# Varying a minibinder against a nematode DB domain protein

The target is a DB domain-containing protein from the Strongyloidea nematodes; the sequence may represent just one domain.

Target: NCGTAGSNWKPCIERKVADQVFGSCCERFVPPECRGLCIYETNAIEARVVLMHTIQPSRCRLYKYLPAVVHCAAQTHDNTECCRANGVAQIGEQCLQMCQPQENPRRFWGVKSLRKELVVCLAKWDQIMQCHQSGLRARKVPRPSA

The starting design is an 84-residue minibinder: GKEIPKELREILKQMEKDRPEDKKENTQQLKDGIKEAKELYKNGLVDEAKKILKEAIKAIQSSEYKEDYAEVYKEAKEALKEIN

Predicted structure:
Amino acid sequence: NCGTAGSNWKPCIERKVADQVFGSCCERFVPPECRGLCIYETNAIEARVVLMHTIQPSRCRLYKYLPAVVHCAAQTHDNTECCRANGVAQIGEQCLQMCQPQENPRRFWGVKSLRKELVVCLAKWDQIMQCHQSGLRARKVPRPSA
Amino acid sequence: GKEIPKELREILKQMEKDRPEDKKENTQQLKDGIKEAKELYKNGLVDEAKKILKEAIKAIQSSEYKEDYAEVYKEAKEALKEIN
Repeated sequence: NCGTAGSNWKPCIERKVADQVFGSCCERFVPPECRGLCIYETNAIEARVVLMHTIQPSRCRLYKYLPAVVHCAAQTHDNTECCRANGVAQIGEQCLQMCQPQENPRRFWGVKSLRKELVVCLAKWDQIMQCHQSGLRARKVPRPSA
Repeated sequence: GKEIPKELREILKQMEKDRPEDKKENTQQLKDGIKEAKELYKNGLVDEAKKILKEAIKAIQSSEYKEDYAEVYKEAKEALKEIN
């Protein structure tokens, strides 16, 4: 029992494996200076440390690339239910946008950028990441039979 | 009451500080996309051309600083109209 309200959102995929999936996506869509954020950090103190380190000294333009990071974290899953249960909406209802699947990264990601109203949501980054990790499932990759 | 944490205030400052360079980079990216869409249209790939132009328009509409892209937005809209 994992990844459900009944399991209290216990991850189905251990952090080490989940981080590899997240990181692989970020190698495709997120510039190197922003990739330190591409881990499922669920400790509130460490999440703040990672955010600050990504801004300084790594000089990530976080507001520009955060949608791509969230895209990679969500792995096409909608984790709104988890985020509501874990209080993400209390800091602002708009923050549930960060718990939802993002459109596939496009050539125009930097144009969309993080809206200022979403900046406050980073205070709940640990809980958003917890919910995205809890939404991961072992993928059954369709392959042609040999 | 809650005050904005220091790291969040730094992000807001960074957004404003980097805005002119982001405008340059994003405008070039948008213009390149429009050029590609026009080339796709010339090659008969109409649906792909429309997709790029619609994505550009949507991206600008979603931007915090959408007024920075008013001219290229108009360019994308006009290109989409010419394809239809």

The site combines a helical surface, including target M52, I55, Y63, K116 and V119, with loops carrying target R61, R107, F108 and V111. Structures and binding effects here are computed predictions, not experimental findings.

Each variant is built on the best design so far, called the reference, and compared with it. Residues belong to the binder unless marked as the target's.

1. Q: Is G33D/K58V worth making? A: Not for binding; no change is expected. In helix 1, D33 gains packing against target R107 and F108 and a salt bridge to that arginine. In helix 2, V58 gives up the bridge to target E103. The effects may cancel, and the starting design remains the reference.

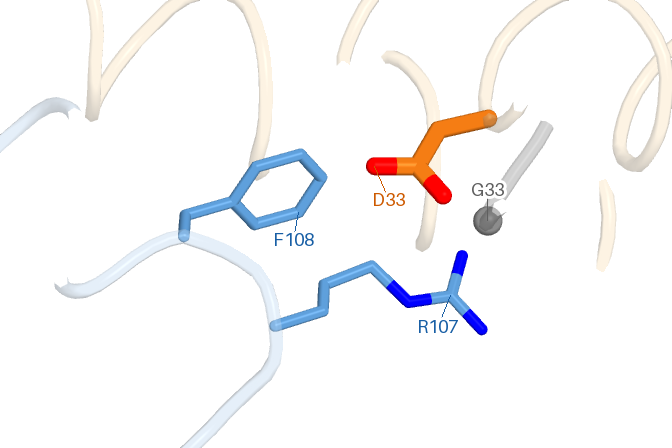
G33D beside target R107 and F108, with the old residue gray, the new one orange and the target blue. Only one of the repeated predictions is pictured each time, with dashes for its possible hydrogen bonds; only those that persist from model to model count as bonds in the text.

2. Q: Should we expect D18E/E64K to improve the binder? A: No, expect a decline. E18 gains packing on target Y63. In the loop after helix 2, K64 switches salt-bridge partners from target R115 to E117 and loses its packing and backbone hydrogen bond with target K116, possibly the costlier change.

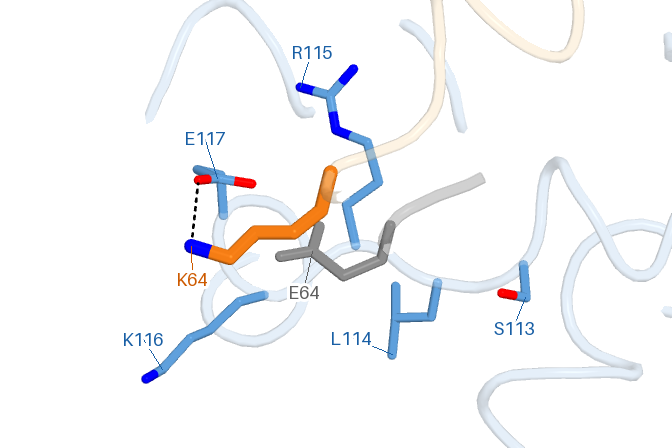
E64K with target R115, K116 and E117.

3. Q: Does E21Q/Q61S make the binder stick better? A: No, predicted binding stays roughly where it was. E21 and Q61 only graze target R61 and R115, respectively, and their replacements make no lasting contact. These peripheral side chains probably have little to lose.

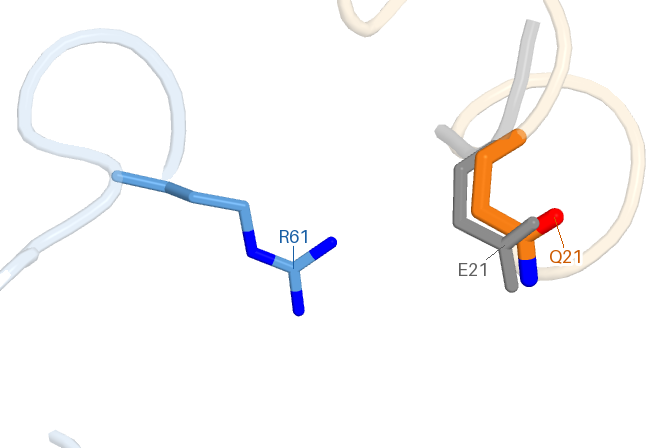
E21Q near target R61.

4. Q: Would D18E/Q29E/S63P be worthwhile? A: Probably not; binding is predicted to fall. Positions 18 and 29 remain marginal. Proline cannot donate a hydrogen bond, and position 63 loses its bond to the target V111 backbone. Neighboring E64 also releases target K116, suggesting a distorted binder loop.

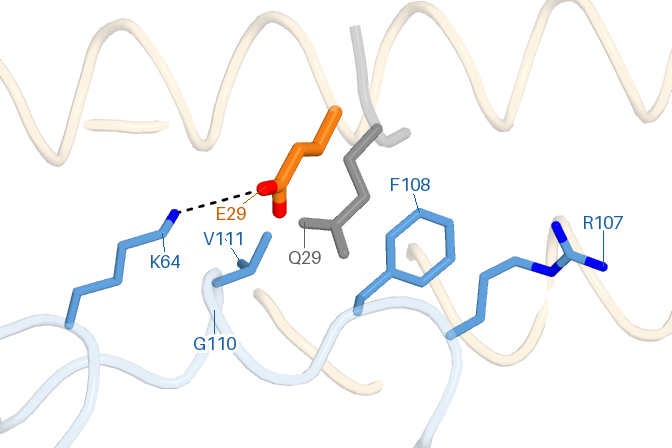
Q29E with target K64, F108, G110 and V111.

5. Q: If we introduce E7L/D22K/E55R, should binding improve? A: No, a decline is expected. L7 packs on target L51, M52 and I55 but forfeits the salt bridge to target R48, while R55 keeps contact with target F108. K22 loses bridges to target R61 and K64, a positive patch that plausibly prefers an acid.

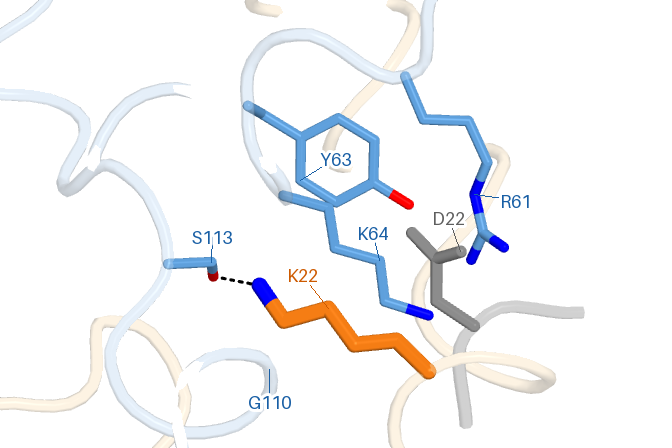
D22K among target R61, Y63, K64 and S113.

6. Q: Is Q29F/E36R worth a try? A: Not for binding; the prediction is about the same. F29 merely brushes target F108. R36 drops the salt bridge to target R107, but binder E48 forms one instead, which may compensate.

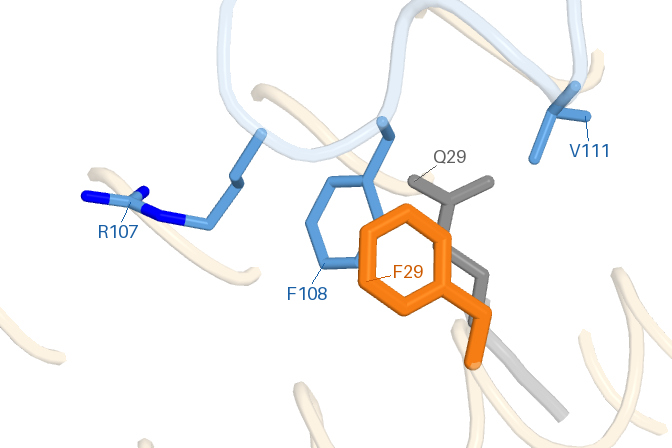
Q29F near target R107, F108 and V111.

7. Q: Does Q29L/I52F/K58E tighten binding? A: No, modelled binding holds about level. L29 stays peripheral, and F52 keeps target R107 but loses target F108. E58 breaks the bridge to target E103. As in variant 1, that loss brings no net penalty, suggesting a dispensable contact.

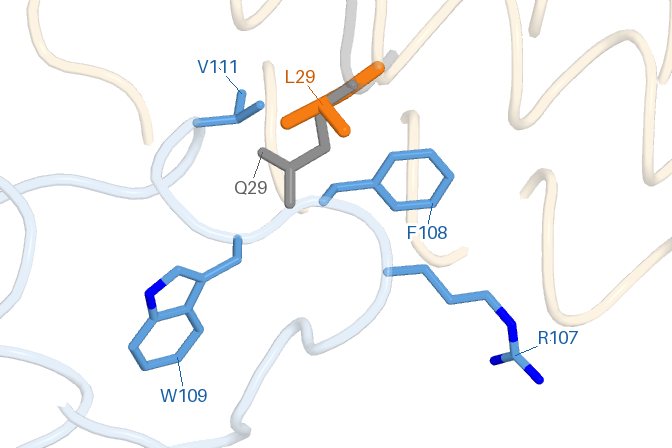
Q29L with target R107, F108, W109 and V111.

8. Q: Would N26D/L30F pay off? A: Probably not; weaker binding is predicted. D26 turns a hydrogen bond with target K64 into a salt bridge but loses the target G110 backbone. F30 retains target F108 and V111, while I52 and A59 lose their respective contacts with them. The larger ring may crowd its neighbors.

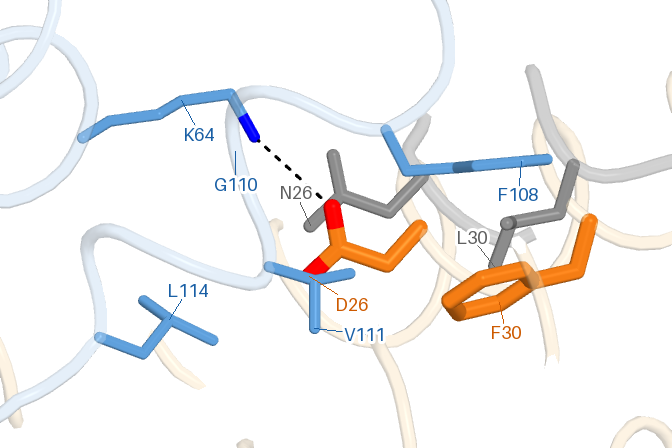
N26D/L30F beside target K64, F108, G110 and V111.

9. Q: Should we expect a gain from D22L/S63E/E64Y? A: No, expect a decline. L22 and Y64 preserve packing but lose salt bridges to target R61, K64 and R115. Position 63 shifts its hydrogen bonding from target V111 to S113. Packing alone seems a poor replacement for these charge pairs.

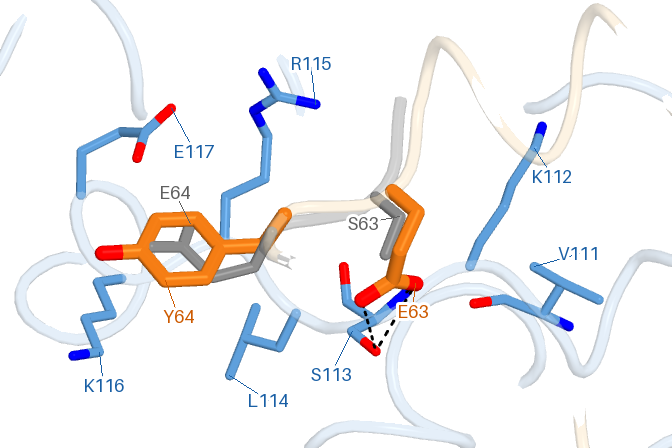
S63E/E64Y along target V111 through E117.

10. Q: Is L8R/E55L/S62G worth making? A: Probably, yes. A gain in binding is predicted. Where E55 packs only on target F108, L55 also reaches target E103, P105 and R106, suggesting that a nonpolar side chain suits this loop. R8 keeps target V119 and V120 but leaves target L122 and A123. G62 makes little contact, though it may ease the turn out of helix 2. No substitution can be credited alone, and all three enter the new reference.

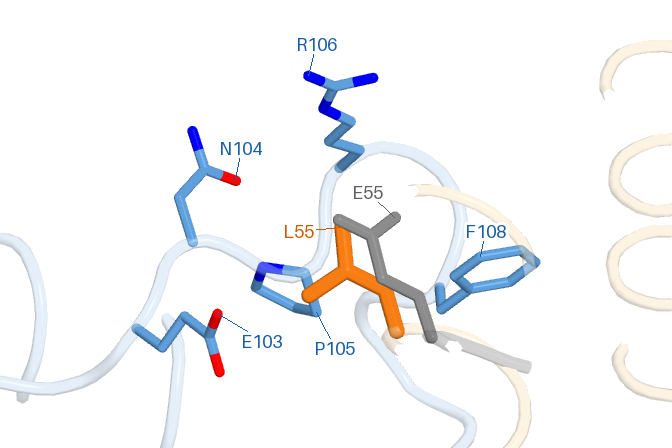
E55L with target E103, P105, R106 and F108.

11. Q: If we introduce R8L/G62S, should the binder improve? A: No, a decline is expected. These reversions leave only E55L, so that substitution alone does not match the reference. L8 contacts target L122 instead of V119 and V120, and S62 stays marginal. Binder D22 also loses its bridge to target K64, which may contribute.

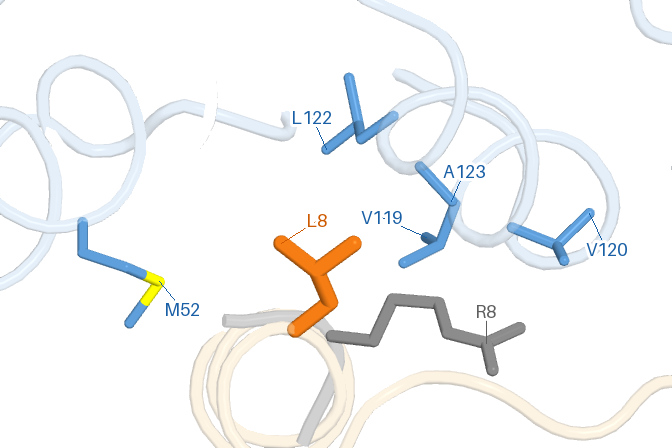
R8L near target V119, V120, L122 and A123.

12. Q: Does L12R/E16D/G33Y strengthen the grip? A: No, predicted binding is far worse. R12 loses leucine's packing on target K116 and V119, and the shorter D16 loses the bridge to target K116. Y33 meets target F29 and H71 as the whole binder shifts. Lost anchors, added bulk or both could drive that movement.

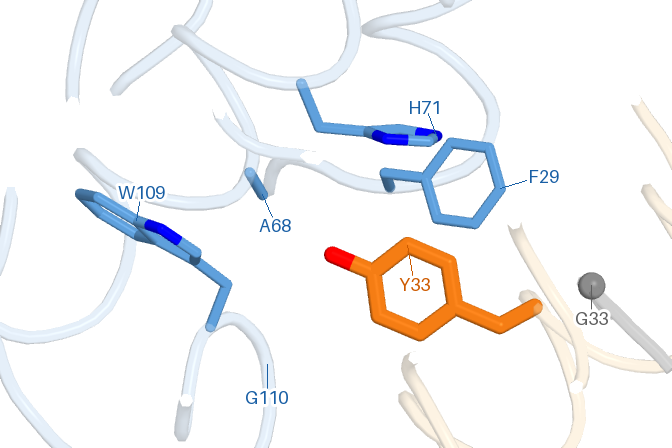
G33Y near target F29 and H71, with the old binder overlaid on the new pose.

13. Q: Would R8L/E21K be worthwhile? A: Probably, yes; stronger binding is predicted. L8 settles against target L122 and A123, while binder I4 takes over target V119 and V120 from R8, plausibly covering this hydrophobic patch better. K21 sits near the similarly charged target R61, which does not explain a gain. Since R8L also appears in variant 11, leucine is no guarantee. This becomes the reference.

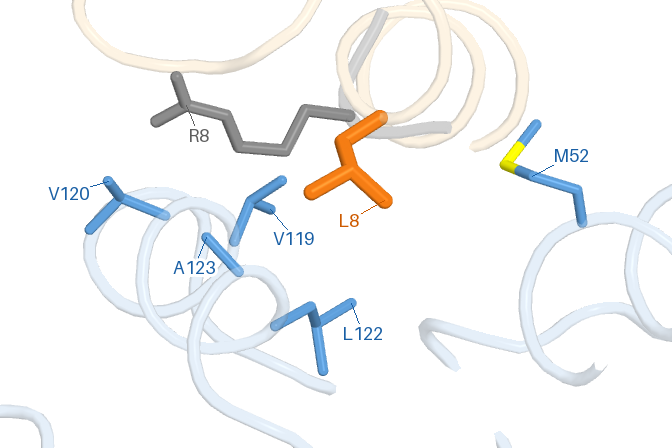
R8L with target M52, V119, V120, L122 and A123.

14. Q: Should we expect E36H/A59S to help? A: No, expect a decline. H36 touches target R107 without the former salt bridge, and S59 brings a polar hydroxyl to alanine's contact with target V111. Either may cost something, although variant 6 tolerates losing E36 when another acid steps in.

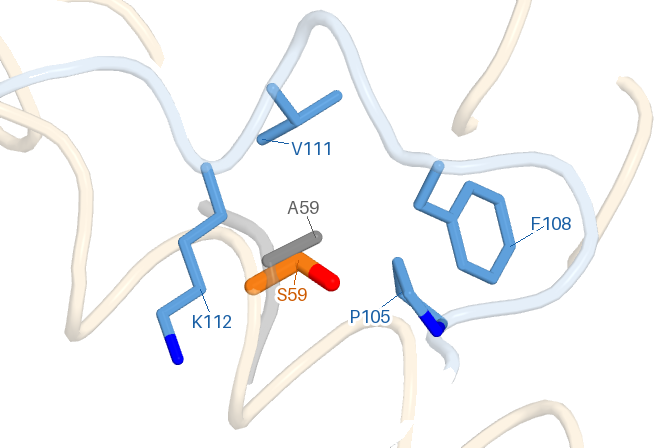
A59S beside target F108, V111 and K112.

15. Q: Does A59F/E64N make the binder hold on better? A: No, computed binding is much worse. F59 extends beyond target V111 to target F108 and K112. N64 hydrogen-bonds to the target backbone but cannot form the salt bridge with target R115. Crowding and lost charge may outweigh the added contacts.

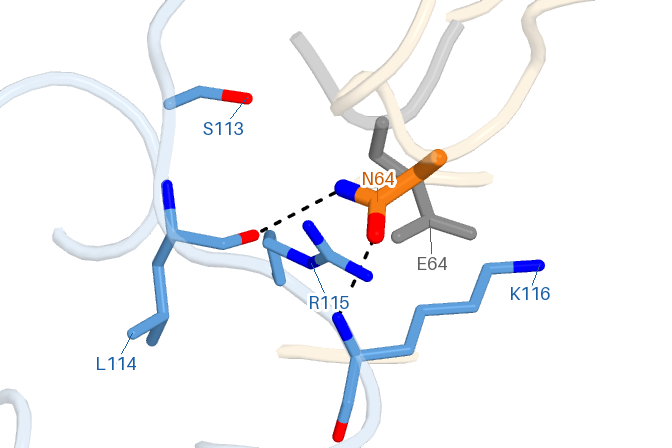
E64N with target L114, R115 and K116.

16. Q: Is M15F/Q29E worth a try? A: Probably not; binding is predicted to fall sharply. F15 keeps target Y63 but trades target K116 for V119, while nearby I11 and Q14 lose packing. E29, previously peripheral, bridges to target K64. The rigid ring may fit less well than flexible methionine, though its effect is not isolated.

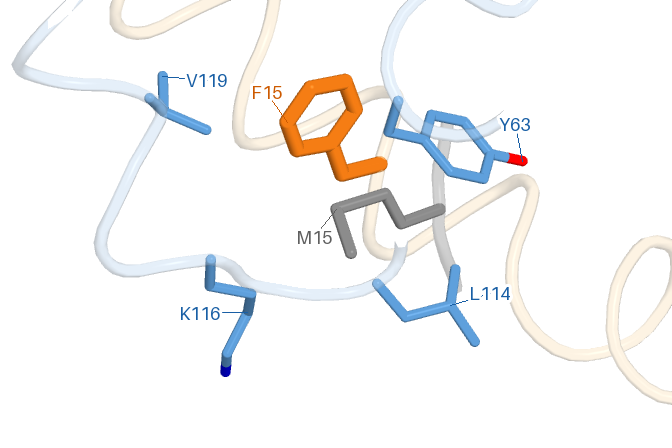
M15F among target Y63, K116 and V119.

17. Q: If we introduce E16Q/D32E/S63N, should binding improve? A: No, a decline is expected. N63 gains a hydrogen bond to the target V111 backbone, and position 32 loses a faint contact with target R107. Neutral Q16 gives up the salt bridge to target K116, perhaps the main cost.

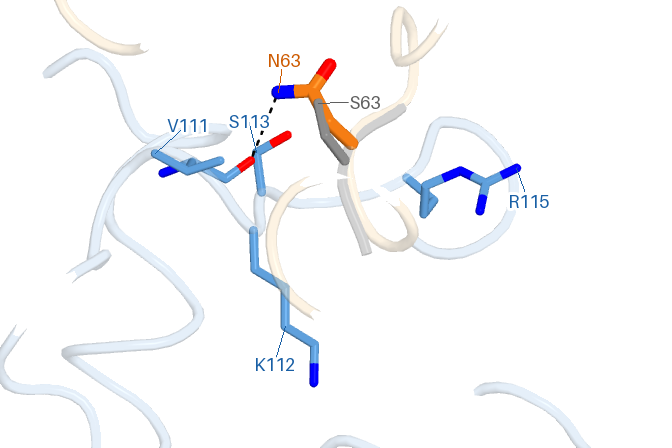
S63N near target V111, K112, S113 and R115.

The best design is variant 13, carrying E21K/E55L/S62G relative to the start. It is predicted to bind far better than the starting design, with a confidently modelled interface.

Final sequence: GKEIPKELREILKQMEKDRPKDKKENTQQLKDGIKEAKELYKNGLVDEAKKILKLAIKAIQGSEYKEDYAEVYKEAKEALKEIN

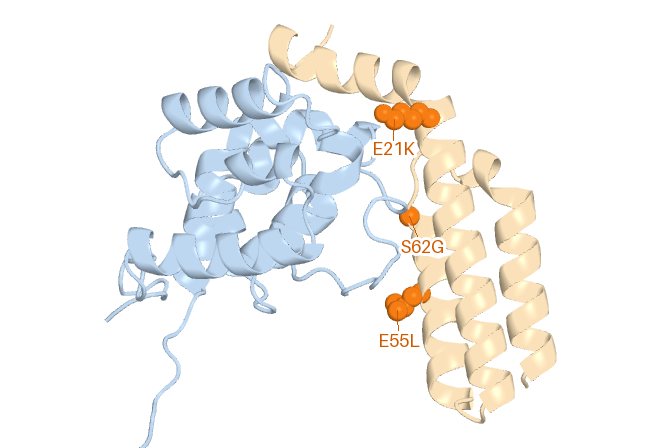
The final complex, with the target pale blue, the binder pale orange and the substitutions E21K/E55L/S62G marked by orange spheres.

The predictions favor nonpolar side chains over two target patches. I4, L8, I11, L12 and M15 cover the helical surface around target I55, Y63 and V119. L30, I52, L55, A56 and A59 cover the loop around target F108 and V111, with glycine at 62 accompanying them in both improved variants.

Around these patches, the predictions favor acids facing the target's positive charges: E16 at target K116, D22 at target R61 and E64 at target R115. Every variant replacing one of these fares worse, though always alongside other substitutions. Q14 and N26 add hydrogen bonds, while position 58 appears tolerant.

With the same caution about combined substitutions, the predictions argue against aromatic bulk at 15, 30, 33 and 59, arginine at 12, and replacing serine at 63.